The target is an SH3 domain-containing protein from Streptomyces.

Target sequence: MHLTRRLFTTAAAFVLATALSTAPPAAAAPTASAPCTSMWKAAHKVAVRKPAGNEGPVATTASPLVRYLRRGEKVRSCVVAIGRGGRSAYQECGGGSQWRIVLGGQVPARCLKRARP

Starting minibinder, 71 residues: LEGLLAMFRATPEARERYIERLAAMSEEEQDRYFKNELDEAQRNGIITDNPANYIAFYKSLAREYAEVRQQ

Backbone model:
């Protein structure tokens, strides 16, 4: 019968009252976090590529390599670049032309799976 | 297009300027701004997974910025 053991969290509210004077204004800082919380996980080692200056906004399999994601590596992304086929098409991970934008570059979207934050 | 890319490339200062600009707009002006930004991004093949969440997030930051500045 420990279900009726209540923590006197009302005393914790007393502590919250003292913290109220210091928290809210700082939490409203204009440099707030990015609007994206969605995480994606690489199923295997996959290249991150950045379109060259003479390319459009969508990467290709020939775009300069920036780095590799390791298998199981998580990256944040809420934006995709939609390829129109041709040079933007990739055969990896079942093929496609969508590239997910991550820090530093773009990854074949089909090589990533949604992950928990 | 600038706001969508800010989360991946912009400095903290650039993000603050973006939020400050939004805070100076009415809600109607903000809605037109976001629609135009997302339309431009789509023309360039750049699509956000959740446009409503993107808009709501930046509107919330702009509101908080304006409230702080009013003090």
């Amino acid at each position: 019968m420990h279900l009726t053991r209540r923590l006197f969290t009302t005393a914790a509210a007393f502590v919250l009252a003292t913290a109220l004077s210091t928290a809210p204004p700082a939490a409203a800082a204009p440099t707030a976090s990015a609007p994206c919380t969605s995480m994606w996980k690489a199923a295997h080692k996959v290249a991150v590529r950045k379109p060259a200056g003479n390319e459009g906004p969508v990467a290709t399999t020939a775009s300069p390599l920036v780095r590799y994601l390791r298998r199981g590596e998580k990256v944040r992304s809420c934006v995709v670049a939609i390829g129109r086929g041709g040079r933007s098409a990739y055969q990896e991970c079942g093929g496609g032309s969508q590239w997910r934008i991550v820090l530093g570059g773009q990854v074949p979207a089909r090589c990533l799976k949604r992950a928990r934050p | 297009l600038e706001g969508l890319l800010a989360m991946f490339r912009a400095t903290p200062e650039a993000r603050e300027r973006y939020i400050e600009r939004l805070a100076a707009m009415s809600e109607e002006e903000q809605d037109r701004y976001f629609k135009n930004e997302l339309d431009e991004a789509q023309r360039n093949g750049i699509i956000t997974d959740n446009p409503a969440n993107y808009i709501a997030f930046y509107k919330s930051l702009a509101r908080e910025y304006a409230e702080v500045r009013q003090q």

The site centres on the target's stretch from S77 to I82, together with R100 to Q106 and loops around P35, K50 and P57. Binder residues 45 to 49 form a short strand with flanking loops that pairs with this stretch, while binder helices 1 and 4 lie against neighbouring surfaces. All structures and binding effects here are predicted by computation, not measured. Each mutant is compared with the baseline, the best design so far.

## Mutant 1: I46W

Q: Is complex formation with the target favoured or disfavoured by I46W?

A: Disfavoured, by prediction. On the binder's strand, I46 nestles against target P57, A81 and I101. With tryptophan there is no reliable bound model, which suggests that the large ring does not fit this hydrophobic patch.

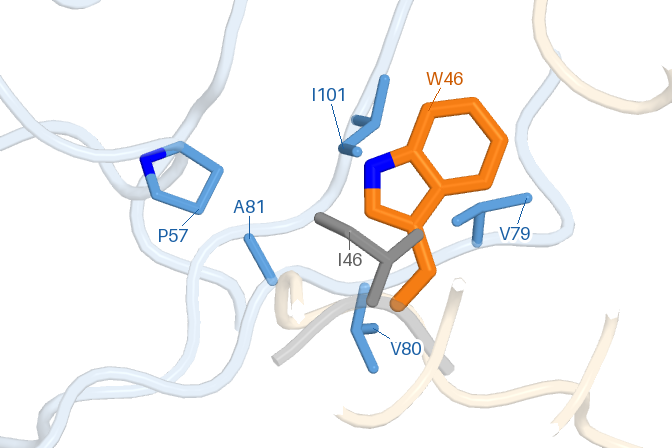
I46W is laid onto the earlier pose, with the old side chain gray, the new one orange and target P57, V79, V80, A81 and I101 blue. Throughout, dashed lines are the polar contacts of just the one model drawn; a bond that most other predictions lack is treated as absent in the text.

## Mutant 2: R43Y

Q: Does R43Y undermine what the baseline already does well?

A: No, it is predicted to keep pace. Both side chains in binder helix 3 only graze target R84, so there is probably little to lose. The pose shifts and binder F57 leaves target S33, but the baseline stands.

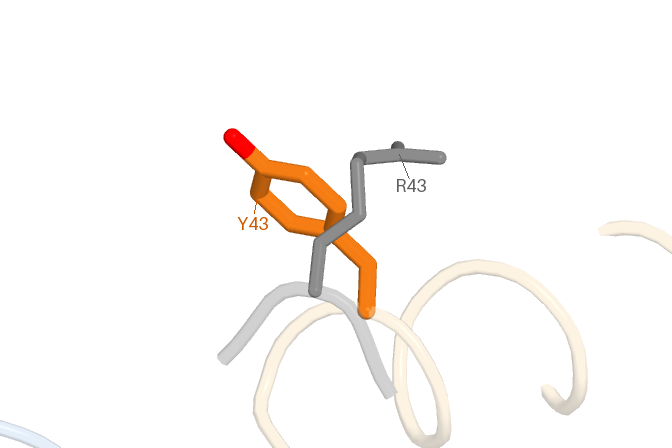
R43Y is shown with no target residue near enough to draw.

## Mutant 3: I47T

Q: Say we put I47T into the binder. Gain, loss, or no real change in binding?

A: No real change is predicted. Like isoleucine, threonine at this strand position makes a backbone hydrogen bond with target V80 and rests against target I82. The bond needs no particular side chain, which may explain the tolerance.

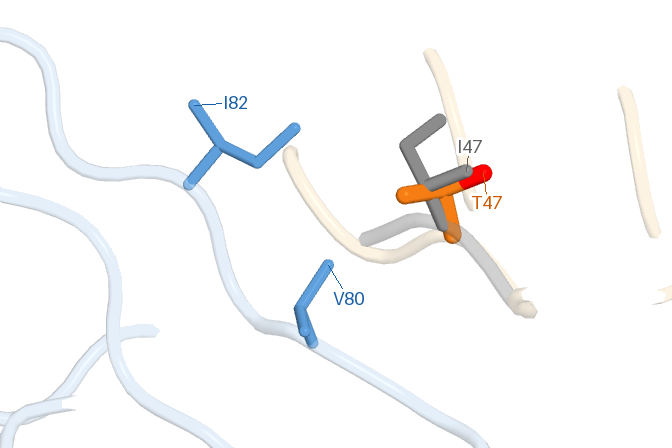
I47T is shown beside target V80 and I82, with the old binder laid onto the new pose.

## Mutant 4: Q42A

Q: Suppose Q42A is introduced. What happens to binding?

A: It is predicted to improve, and Q42A joins the baseline. Neither residue in binder helix 3 touches the target steadily, and binder F57 loses its contact with target S33, so the contacts do not explain the gain. Alanine's preference for helices is one possible reason.

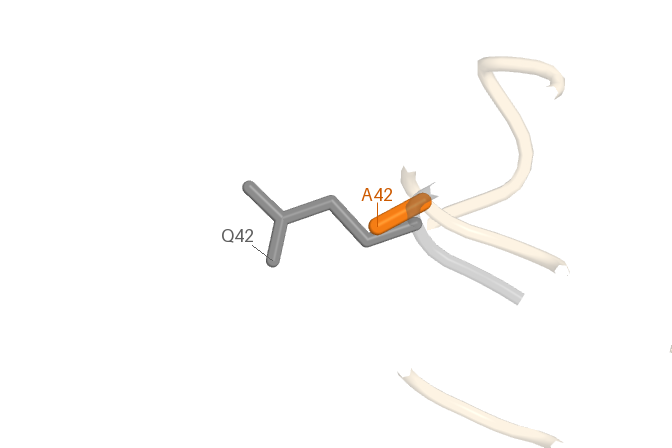
Q42A is shown with no target residue close enough to draw.

## Mutant 5: D49M

Q: What happens to binding in the D49M mutant?

A: Predicted binding drops sharply. Binder D49, in the loop after the strand, lies against target C78, shares a backbone hydrogen bond with it and forms a salt bridge with target R100. Methionine has no charge to offer that arginine, and no dependable pose emerges.

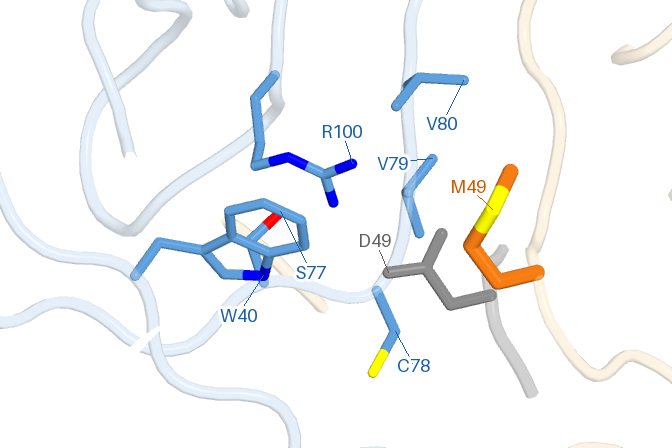
D49M is shown with target W40, S77 to V80, and R100.

## Mutant 6: I47K

Q: Does I47K favour or disfavour complex formation?

A: Neither; predicted formation is unaffected. Lysine keeps the strand's backbone bond with target V80 and its contact with target I82, presumably through the hydrocarbon part of its side chain.

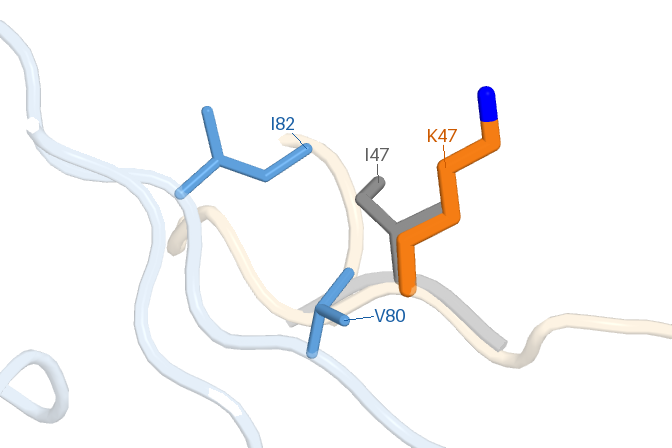
I47K is overlaid next to target V80 and I82.

## Mutant 7: G45V

Q: Does G45V undermine the baseline's hold on the target?

A: Yes, severely, in the prediction. Binder G45, just before the strand, makes a backbone hydrogen bond with target I82, whereas the valine mutant cannot be placed with confidence. This loop may need glycine's small size or its access to unusual backbone angles.

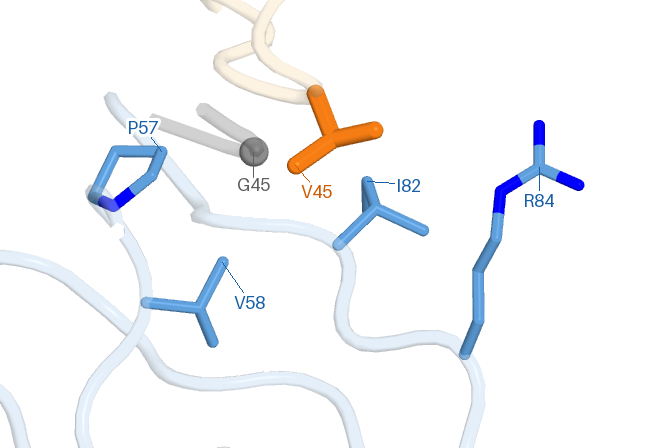
G45V is shown among target P57, V58, I82 and R84.

## Mutant 8: D49E

Q: Say the binder carries D49E. Gain, loss, or no real change?

A: No real change in computed binding, so D49 stays. Glutamate retains the negative charge, the salt bridge with target R100 and the contacts with target C78. The pose shifts, however: binder I47 leaves target I82, and binder T48 loses its hydrogen bond to the target's C78 backbone.

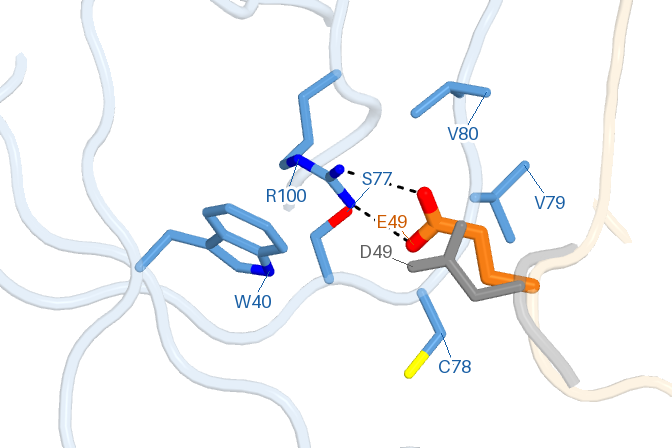
D49E is overlaid near target W40, C78 and R100.

## Mutant 9: D49L

Q: Suppose D49L is introduced. How does binding respond?

A: It is expected to weaken greatly. Leucine resembles aspartate in shape but cannot form the salt bridge with target R100, and no convincing complex is modelled. Shape alone seems insufficient in this loop.

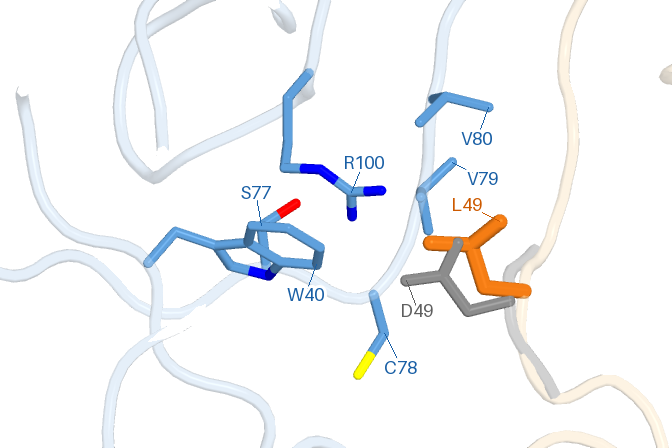
D49L is laid onto the earlier pose near target W40, C78 and R100.

## Mutant 10: N53W

Q: What happens to binding with N53W?

A: Predicted binding goes down. N53, in binder helix 4, only brushes target P35, while tryptophan presses against target P35 and C36. The pose shifts and binder T48 loses its bond to target C78, so fitting the ring in may cost more than the added contact returns.

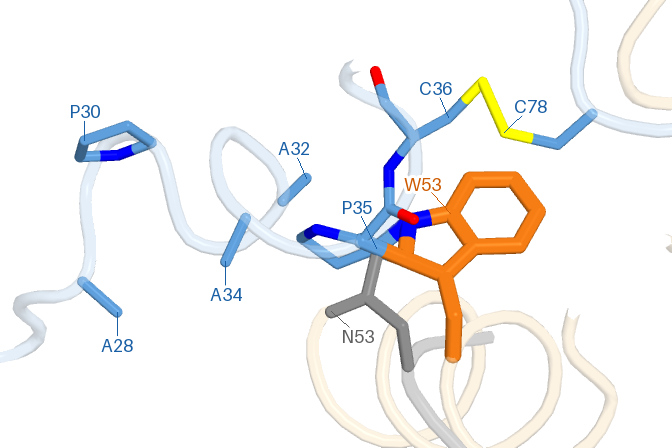
N53W is shown with target residues including A34, P35, C36 and C78.

## Mutant 11: N53Q

Q: Is complex formation favoured or disfavoured by N53Q?

A: Neither, as computed. Glutamine lies against target P35 and hydrogen-bonds to its backbone. Again the pose shifts and binder T48 loses its bond to target C78. The new hydrogen bond, which tryptophan lacks, may offset the disturbance.

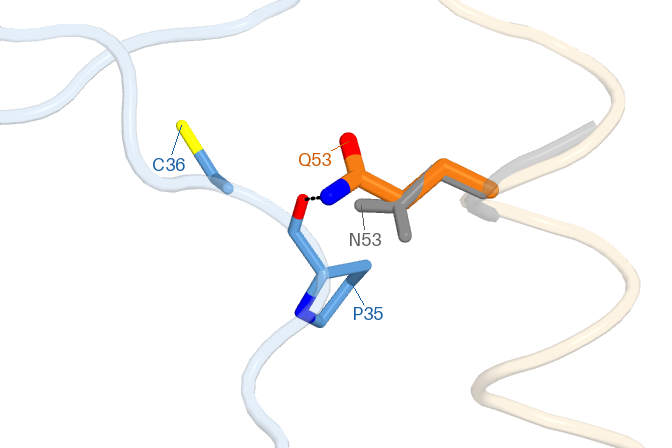
N53Q is overlaid beside target P35 and C36.

## Mutant 12: I47L

Q: Does I47L undermine what the baseline does well?

A: No, modelled binding keeps pace. Leucine preserves the backbone bond with target V80 and the contact with target I82. With threonine and lysine also tolerated, this strand position appears to contribute mainly its backbone.

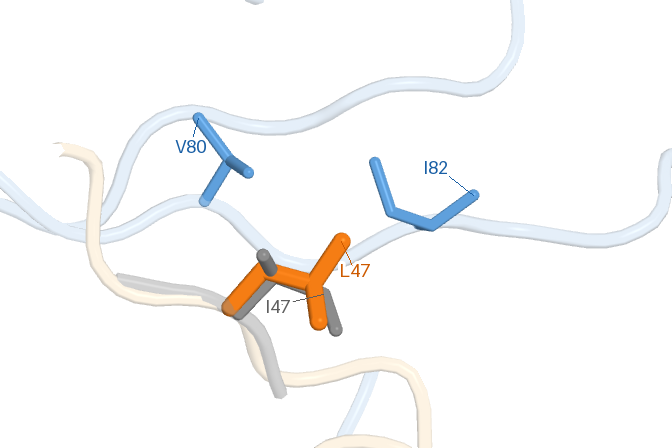
I47L is overlaid alongside target V80 and I82.

## Mutant 13: D49S

Q: Say we make the D49S mutation. Gain, loss, or no real change?

A: A predicted loss. Serine keeps the backbone pairing with target C78 and adds a hydrogen bond to that backbone, but gives up the packing there and the salt bridge with target R100. The pose shifts, returning binder F57 to target S33. Polarity may explain why serine fares less badly than methionine or leucine.

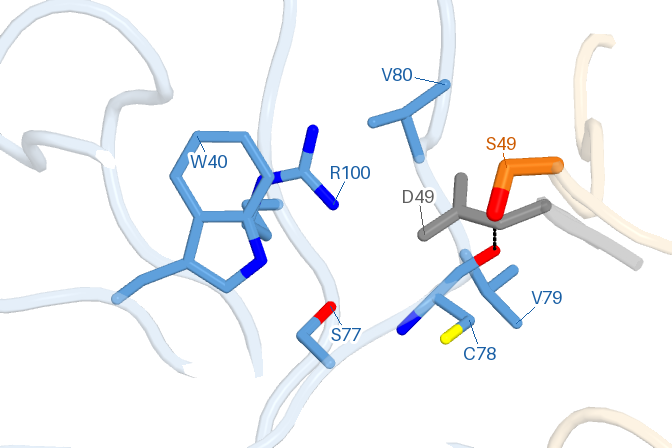
D49S is shown with target W40, S77 to V80, and R100.

## Mutant 14: D49I

Q: Suppose the binder acquires D49I. What happens to its binding?

A: It is predicted to become far weaker. Aspartate's contacts with target C78 and R100 give way to an uncertain placement. As with methionine and leucine, a nonpolar side chain seems poorly suited to this spot beside an arginine.

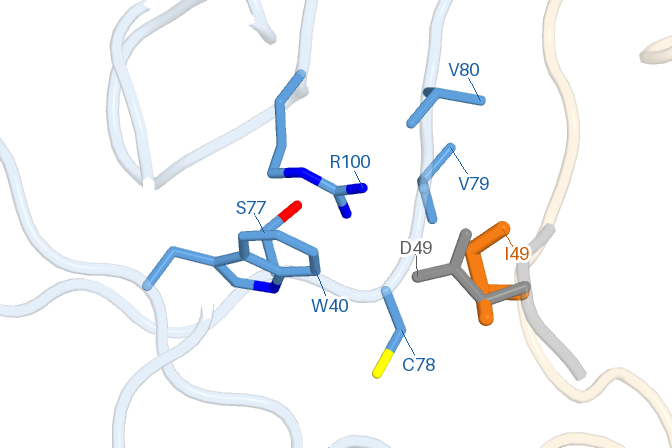
D49I is shown near target W40, C78 and R100.

## Mutant 15: S60R

Q: What happens to binding in the S60R mutant?

A: Predicted binding goes up, and S60R joins Q42A in the baseline. S60, in binder helix 4, has no lasting target contact, but the longer arginine reaches target S33 with a hydrogen bond. Binder F57 also regains its contact with that serine, and both changes may help.

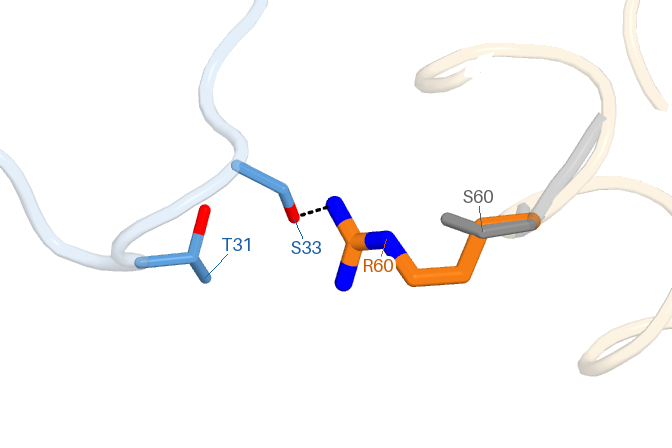
S60R is overlaid near target T31 and S33.

## Mutant 16: E16W

Q: Does E16W favour or disfavour complex formation?

A: Neither, by prediction. E16, in binder helix 2, makes no steady contact, whereas tryptophan lies on target P24, P25 and A28 in a shifted pose. This packing outside the main site brings no apparent benefit and is not carried forward.

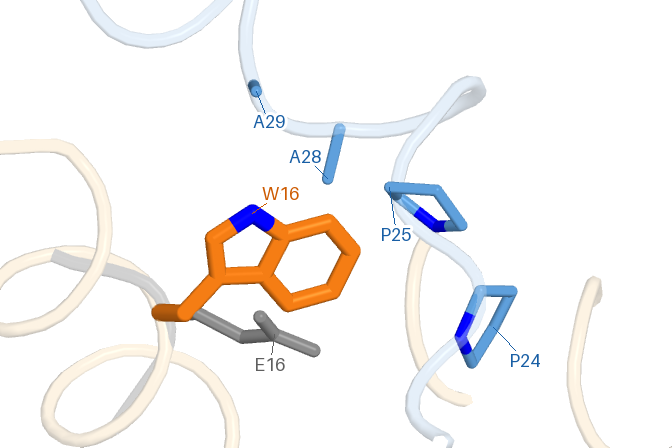
E16W is overlaid beside target P24, P25, A28 and A29.

## Mutant 17: R9Y

Q: Does R9Y undermine what the baseline already does well?

A: No, it builds on it with a large predicted gain and enters the baseline. R9, in binder helix 1, holds a positive charge near target K50, which is also positive. Tyrosine instead fits against target K50, I101, G104 and G105 and hydrogen-bonds to target Q106. Neighbouring binder F8 gains contacts with target C36 and L103, plus a backbone bond with target G104. Relief of repulsion and a closer fit probably both contribute.

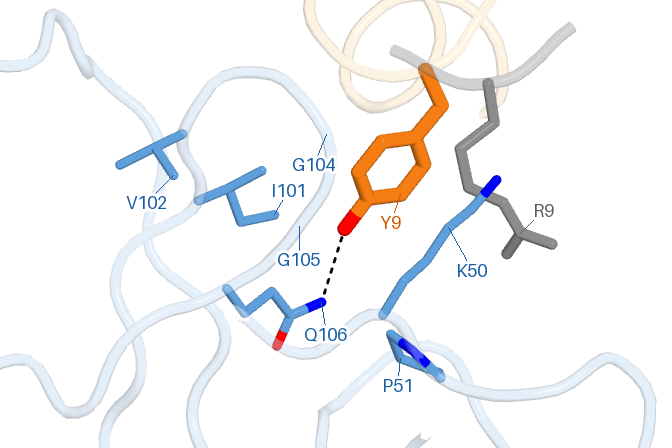
R9Y is shown among target K50, I101, G104, G105 and Q106.

## Mutant 18: D49E

Q: Say D49E goes into the present baseline. Gain, loss, or no real change?

A: A predicted loss this time. Glutamate still engages target C78 and R100, and binder I47 gains contact with target I82. However, binder T48 loses its bond to target C78, and binder F8 leaves target C36. The extra length may be harder to accommodate now that helix 1 is more fully engaged.

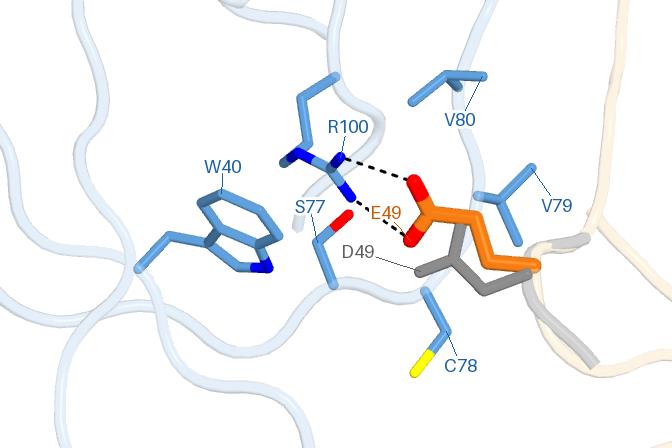
D49E is overlaid with target W40, S77 to V80, and R100.

## Mutant 19: T48F

Q: Suppose T48F is introduced. What happens to binding?

A: It is expected to weaken greatly. This strand position trades its hydrogen bond to the target's C78 backbone for contact with target V79. Binder I47 gains contact with target I82, but binder F8 loses its contact with target L103 and its backbone bond with target G104. Mutants 8 and 11 lose the T48 bond at no net cost, so the ring's bulk and the disturbance at F8 are probably part of the penalty.

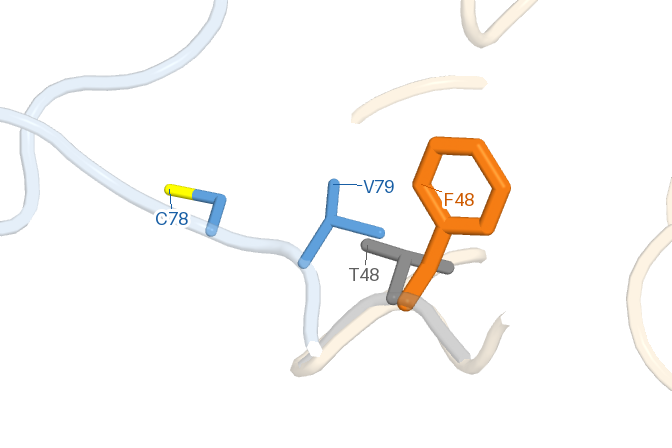
T48F is shown beside target C78 and V79.

## What this target wants from a binder

The best design overall is R9Y/Q42A/S60R, with a confidently modelled interface and far better predicted binding than the start.

Final sequence: LEGLLAMFYATPEARERYIERLAAMSEEEQDRYFKNELDEAARNGIITDNPANYIAFYKRLAREYAEVRQQ

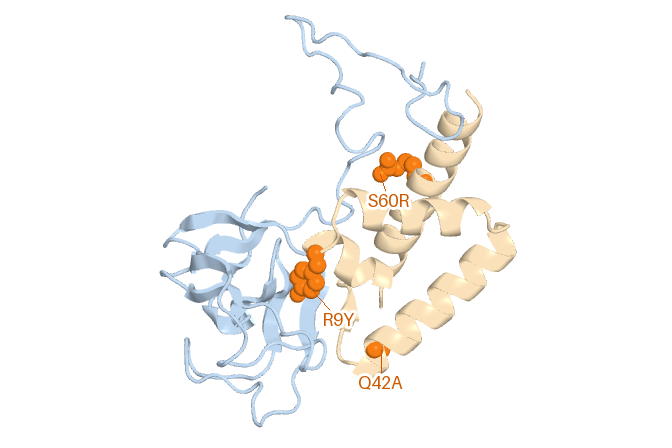
The final complex shows the target in pale blue and the binder in pale orange, with the R9Y/Q42A/S60R side chains as orange spheres.

The predictions favour a binder strand whose backbone pairs with target C78, V80 and I82. Along this binder segment they favour glycine at 45, isoleucine at 46 against the hydrophobic patch, a small hydrogen-bonding threonine at 48 and aspartate at 49 facing target R100. Glutamate matches aspartate in only one of two backgrounds, while position 47 accepts varied side chains.

In binder helix 1 they favour aromatic F8 and Y9 against the target's I101 to Q106 surface, and in helix 4, F57 against target S33 to P35. Binder A42 and R60 are also favoured, although neither has a steady target contact in the final model.

The predictions argue against positive charge beside target K50, valine at binder position 45, large rings at 46, 48 or 53, and uncharged residues at 49, especially hydrophobic ones.